Client: Which surface of the target does the binder cover? The target is an RNA polymerase sigma factor from Verrucomicrobiota, and the binder is a nanobody.

Target: MTLVDQNELSPEELAEQCKAGCRESFEMLVEQFEKRIFNFLYHFTGNSHDAEDITQETFLKAYQNMHRYDSAYAFATWLFTIAKRTAISHFRSKKPSEELSADTEADLADPSAALEAKEERVSLWNLAKTLKSNQYETLWLRYGEGFSIAEIAQVMNTNQIHVKVLLHRARRHLAKRLRPPTNAS

Starting nanobody: QVQLQESGGGLVQAGESLRLSCAASGGVVFLMSMGWFRQAPGKEREFVASISYNGSSTYAMDFVKGRFTISRDNSKNTLYLQMNSLKPEDTAVYYCAARRGLRLSTEEEEYDYWGQGTQVTVSS

Backbone model:
Amino acid sequence: MTLVDQNELSPEELAEQCKAGCRESFEMLVEQFEKRIFNFLYHFTGNSHDAEDITQETFLKAYQNMHRYDSAYAFATWLFTIAKRTAISHFRSKKPSEELSADTEADLADPSAALEAKEERVSLWNLAKTLKSNQYETLWLRYGEGFSIAEIAQVMNTNQIHVKVLLHRARRHLAKRLRPPTNAS
Amino acid sequence: QVQLQESGGGLVQAGESLRLSCAASGGVVFLMSMGWFRQAPGKEREFVASISYNGSSTYAMDFVKGRFTISRDNSKNTLYLQMNSLKPEDTAVYYCAARRGLRLSTEEEEYDYWGQGTQVTVSS
């Protein structure tokens, strides 16, 4: 099988080849999505060790469950849904005292040096870190990954009305921080 | 559970070559980064080389750079260490290790699975 020669295949086409048993097609999916999944999980978890562990577990689950992928949905949406669910399960398996530790927040690595390309983008996403977790995730999925409202609702296991509320709150929060209060219109 | 089995060690003369192999089983190893460590008698275990899950990135310590080459074959679930121009100071037990993560690492504590080691002895 010469799937290495077909770098132009869509993620959905690669997923169909994975259903047929092609491991190389799955490796291509990992190459296409690894950084995007890691970046999403880093913002969700706040540290690189958890993000790497959950990233690897996400791809393992996707590989083992490829037969359940429905091409009526974009592969990216399916994969990010697995990533979100895996992250939630990861933190539930931790002892409650570890999840509630203030030291976890104090030990958060600064992601801006590793994940961002331009000064303006660094500033915007650094400011976005002051959002509540669901607001940040929704903003990232919408503007970082380009997901539709319906796709975000699927990833976050919620409804479209709630996603719109989260986006509205996130935008309002950022607008407030980007404009001096004396200039508010 | 991932299991790692090294092979290919032995006694060689200085300047000769050896190729170590590490067969992996019991898990989806092609989604893991891997590495080689070594421990000389009376010394702490030290990092030698590491490779990302798909082999696209490799790193080797300066003391083996240019002499040792790490590689992997995911179709066989096997990690390799080609050891050229061996010196007596390369004498050690060599360990294969795997990490639950796609990217390579030089940090011993990040590796989750370990083999039992294979002895390499380089005589002068």

Consultant: It covers a helical face where hydrophobic side chains lie beside acidic ones. All structures and binding effects here are computed, not measured. Numbering runs sequentially along each chain, without an antibody scheme.

Client: Round one is R100N+G101L, in CDR3. Binder R100 brushes target D53 and Q56, and binder G101 brushes Q56. Is the pair expected to enhance or reduce affinity?

Consultant: To reduce it greatly. L101 packs on target Q56 and binder R103 gains contact with target E52, but N100 has no steady partner. Losing a positive charge and adding a greasy group may both suit this acidic area poorly.

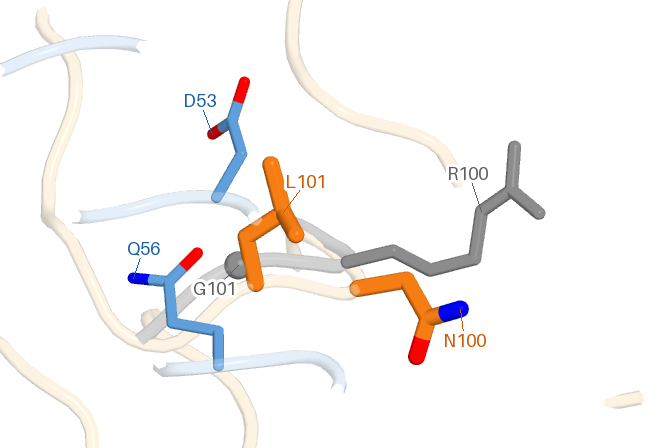
R100N+G101L near target D53 and Q56, with the old binder overlaid on the new pose, old side chains gray, new ones orange and target residues blue. Here and below, any dashes link polar atoms that lie close in one sampled model; only those that persist from model to model count as bonds in the text.

Client: Next is Y53H+R103H. Binder Y53, in CDR2, rests on target V30, while binder R103 forms a salt bridge with target E34 and lies against F38. Does the nanobody attach better?

Consultant: No, it is predicted to attach far less well, with no reliable pose. Histidine is shorter than arginine and mostly uncharged, so it would probably give up the salt bridge.

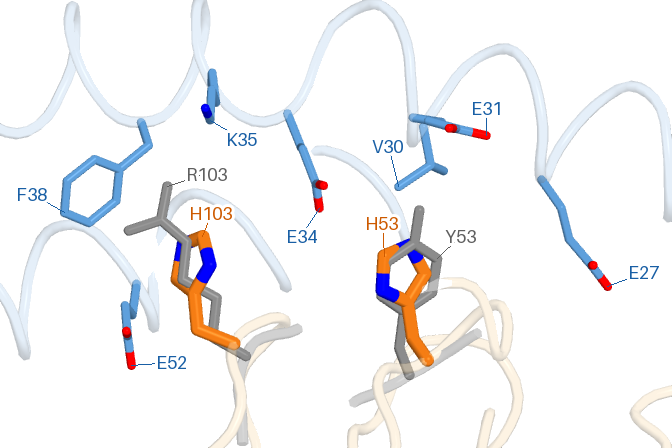
Y53H+R103H with target V30, E34 and F38.

Client: Y53M+L102Q replaces that tyrosine and binder L102, which sits against target V30, E34 and F59. Is complex formation favoured or disfavoured?

Consultant: Strongly disfavoured, by prediction, and the placement is uncertain. Polar glutamine plausibly suits V30 and F59 poorly, though the lost ring could also matter.

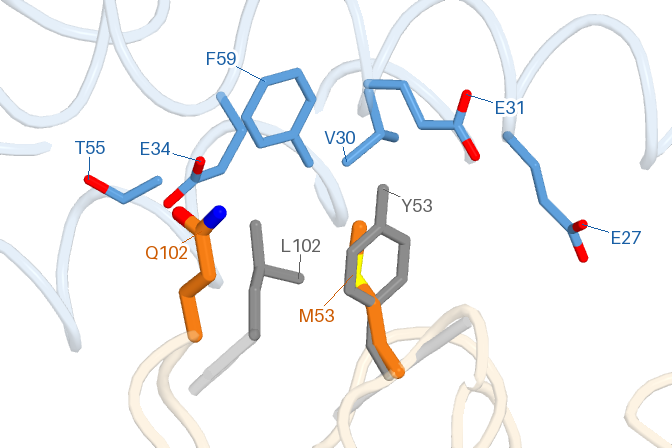
Y53M+L102Q overlaid on the earlier pose, near target V30, E34 and F59.

Client: F30E+R103H changes the arginine paired with target E34, plus binder F30 in CDR1, which nestles among target R23, F26, E27 and Y63. Which binds more strongly, variant or running best?

Consultant: The running best, by a wide predicted margin. The variant finds no dependable pose. Glutamate would put a negative charge by target E27 and remove a ring from aromatic neighbours.

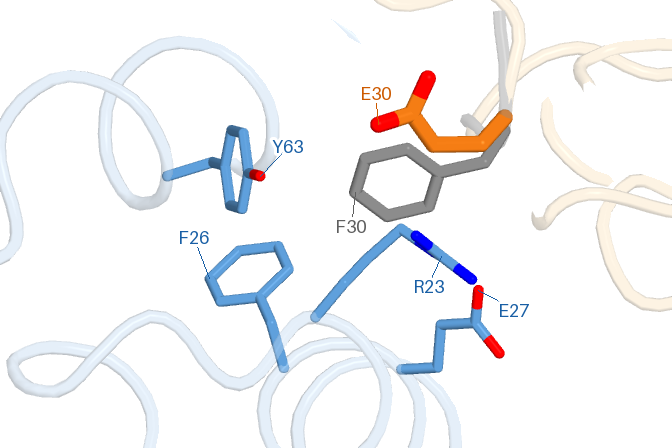
F30E overlaid on the earlier pose, among target R23, F26, E27 and Y63.

Client: F30P+L102P replaces the binder residues touching target F26 and Y63, and V30 and F59, respectively. True or false: it would outperform the running best.

Consultant: False, it is expected to fall far short, with no trustworthy pose. Proline offers less packing surface and may distort both loops.

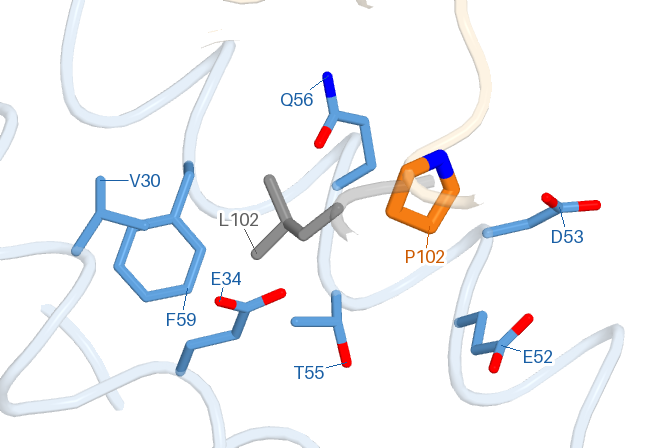
L102P near target V30, E34 and F59.

Client: In V28L+L102I, binder V28 starts against target L60 and Y63, and binder L102 against target V30, E34 and F59. Would the variant lose grip?

Consultant: Yes, its modelled grip loosens sharply. L28 keeps both partners, but I102 retains only E34. Binder L31 loses target L60, although binder N77 gains a hydrogen bond to target R23. Shape seems to matter here as well as hydrophobicity.

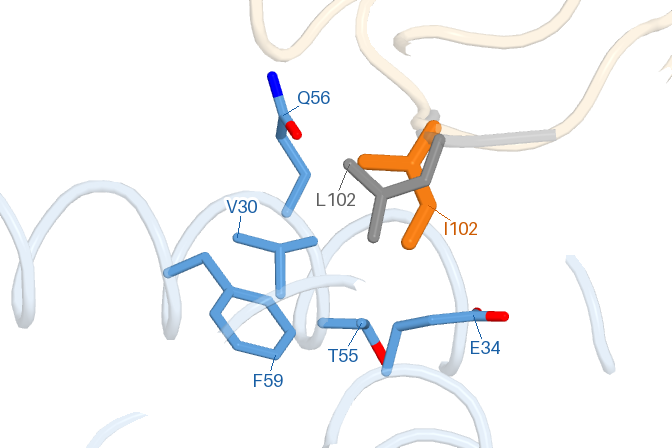
L102I near target V30, E34 and F59.

Client: What about F30L+R100K? Binder F30 contacts target R23, F26, E27 and Y63, and binder R100 grazes target D53 and Q56. Enhancing or reducing?

Consultant: Expected to be heavily reducing. K100 grazes the same pair, while L30 keeps every partner except E27. Leucine may fill that site less well than a flat ring.

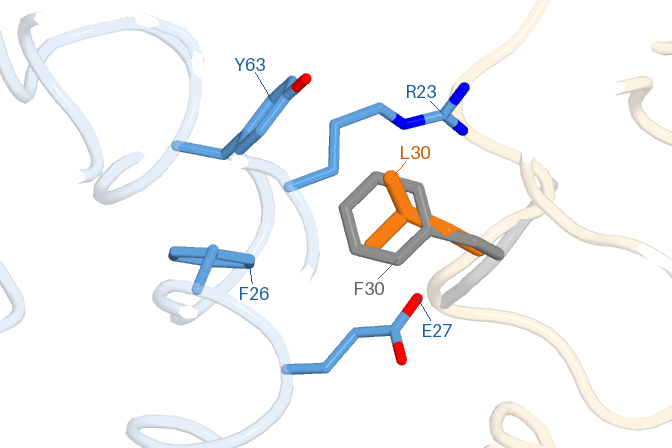
F30L among target R23, F26, E27 and Y63.

Client: R100K+E110S again changes the arginine skimming target D53 and Q56. Binder E110 leans on target H49, close to target E52. Does this attach better?

Consultant: Yes, it is predicted to attach better, and it becomes the running best. K100 keeps the light contacts, and S110 has no lasting partner. Relief of repulsion from E52 is a likely reason, though neither edit appears alone. The result also points to F30L as the previous round's problem.

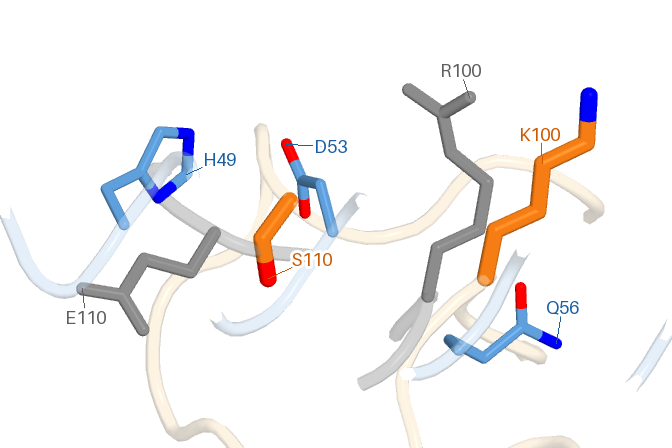
R100K+E110S with target H49, D53 and Q56.

Client: On that new background comes F30T+K100H. Binder F30 still sits among target R23, F26, E27 and Y63, with binder K100 just reaching target D53 and Q56. Is the complex favoured?

Consultant: It is computed to be strongly disfavoured, without a settled pose. Threonine is probably too small to replace the ring, and histidine gives up most of the positive charge.

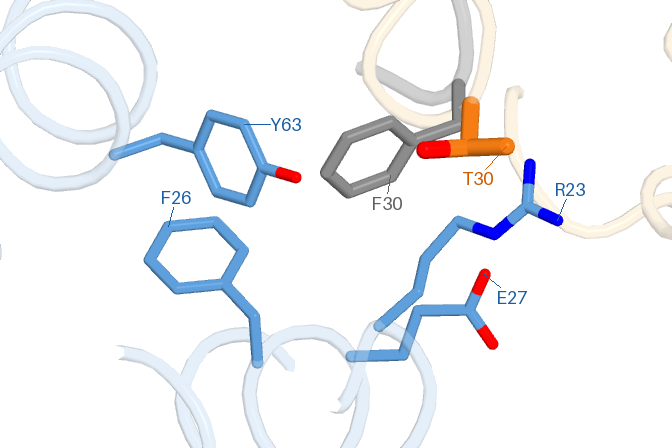
F30T among target R23, F26, E27 and Y63.

Client: Rank Y53Q+L102M against the running best. Binder Y53 touches target V30, and binder L102 now meets target V30, E34, Q56 and F59.

Consultant: The running best appears much stronger in the predictions, and the variant's position is unresolved. Glutamine lacks a broad face for V30, and flexible methionine may fit less snugly than leucine.

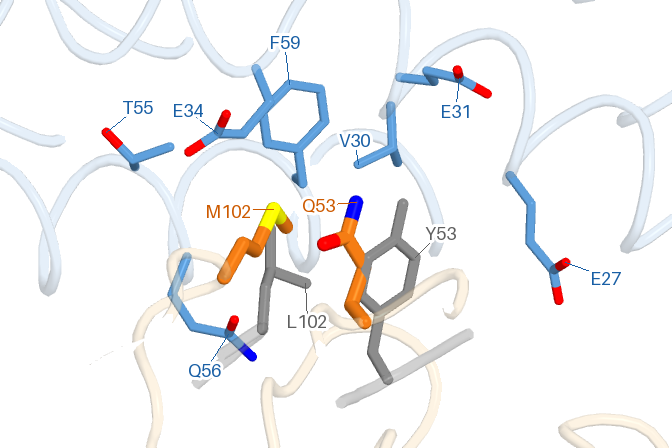
Y53Q+L102M near target V30, E34, Q56 and F59.

Client: L31F+L102M changes that leucine and binder L31, which lies on target F26, F59 and L60 and hydrogen-bonds through its backbone to target Q56. True or false: the variant would come out ahead.

Consultant: False, it is predicted to trail badly, with no credible pose. Both positions border target F59, so the replacements may crowd a close fit.

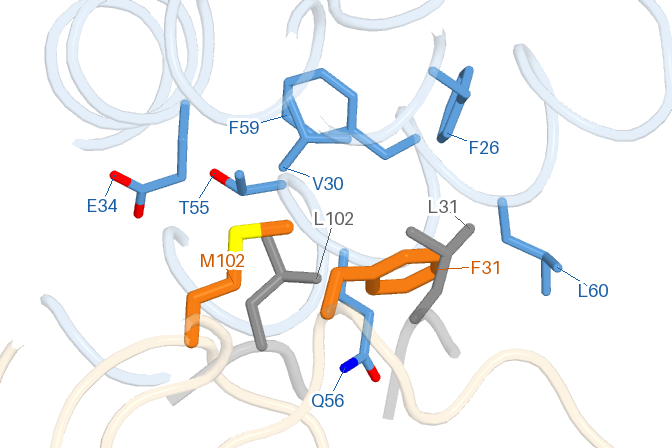
L31F+L102M with target F26, V30, F59 and L60.

Client: Consider Y53I+R103K. Binder Y53 covers target V30, and binder R103 now forms salt bridges with target E34 and E52. Would the grip loosen?

Consultant: Yes, considerably, according to the predictions, and no firm pose emerges. Lysine keeps the charge but may not span both glutamates as arginine can. The missing ring is another suspect.

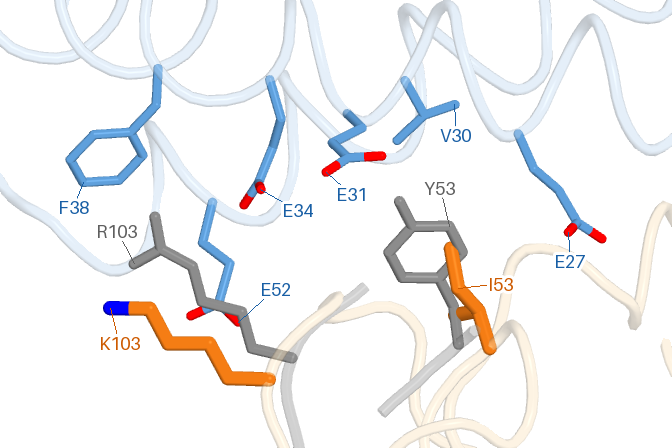
Y53I+R103K near target V30, E34 and E52.

Client: F30Y+R99Q alters the ring beside target F26 and Y63, and binder R99, which has a salt bridge to target E52. Is it expected to enhance affinity?

Consultant: No, it is expected to reduce it steeply, leaving the pose in doubt. The added hydroxyl may not fit, or the lost charge may hurt; the two cannot be separated.

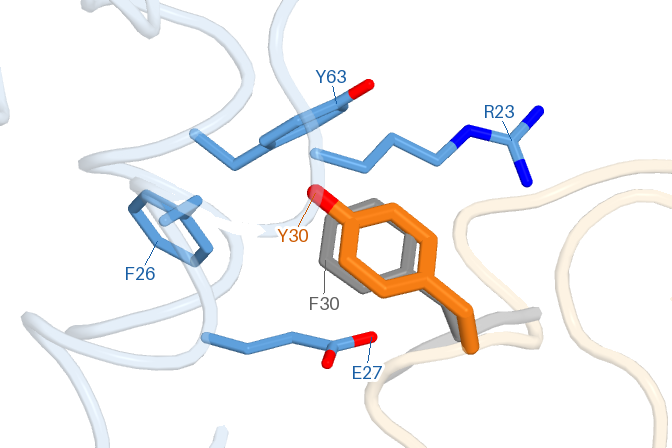
F30Y among target R23, F26, E27 and Y63.

Client: In Y53W+G101Q, binder Y53 starts on target V30, and binder G101 hardly reaches target Q56. Does the nanobody attach better than before?

Consultant: Yes, the predicted attachment improves, making this the running best. W53 spreads across target E27, V30 and E31, while Q101 packs on target E52 and hydrogen-bonds to target D53. The broader ring and new polar contact plausibly outweigh what goes: binder N74's hydrogen bond to target E27, binder R99's salt bridge, and binder L102's contact with target F59. Neither edit can take sole credit.

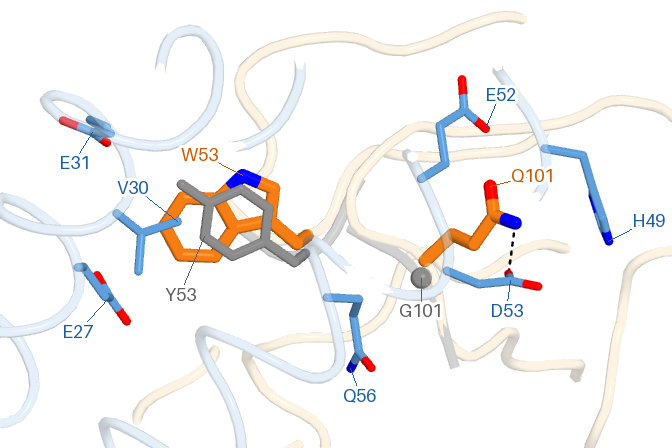
Y53W+G101Q with target E27, V30, E31, E52 and D53.

Client: M32E+K100H changes two lightly engaged binder residues, M32 by target Q56 and K100 by target D53 and Q56. Is complex formation favoured or disfavoured?

Consultant: Heavily disfavoured in the modelling, with no convincing pose. Such faint contacts don't explain it, but both edits make the binder more negative near an acidic surface.

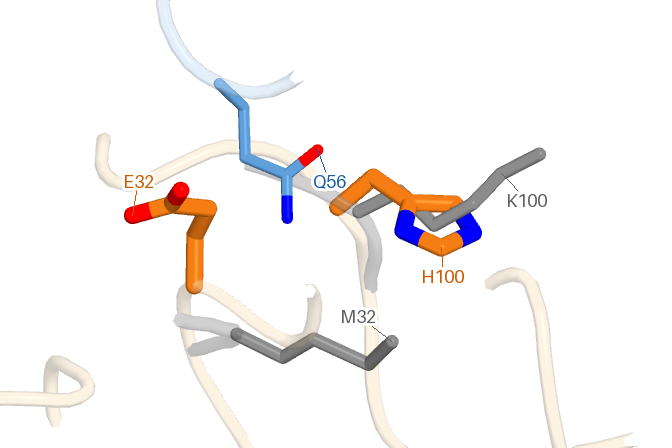
M32E+K100H overlaid on the earlier pose, near target Q56.

Client: Which design is best overall?

Consultant: The one carrying Y53W+R100K+G101Q+E110S. It is predicted to bind far better than the start, with a confidently modelled interface.

Final nanobody: QVQLQESGGGLVQAGESLRLSCAASGGVVFLMSMGWFRQAPGKEREFVASISWNGSSTYAMDFVKGRFTISRDNSKNTLYLQMNSLKPEDTAVYYCAARKQLRLSTEEESYDYWGQGTQVTVSS

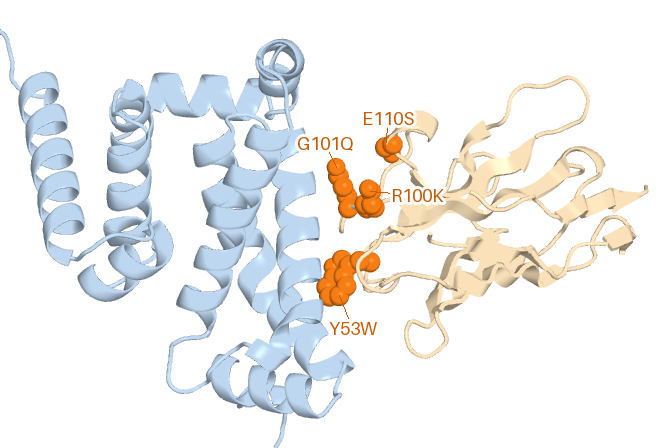
The whole final complex, with the target pale blue, the binder pale orange and side chains that differ from the start as orange spheres.

Client: So what does this target want from a binder?

Consultant: The predictions favor a close hydrophobic fit from binder V28, F30 and L31 against target F26, F59, L60 and Y63, with leucine kept at binder 102. They favor a large aromatic at binder 53 over target V30, with binder N54 hydrogen-bonding to target E31. For the acidic residues, they favor binder R103 bridging target E34 and E52, polar Q101 reaching target D53, a positive residue at binder 100 and a small neutral one at 110.

They argue against adding negative charge, shrinking the rings at binder 30 and 53, or assuming that similar side chains can replace F30, L102 or R103. Since every edit comes paired with another, each of these preferences remains an inference.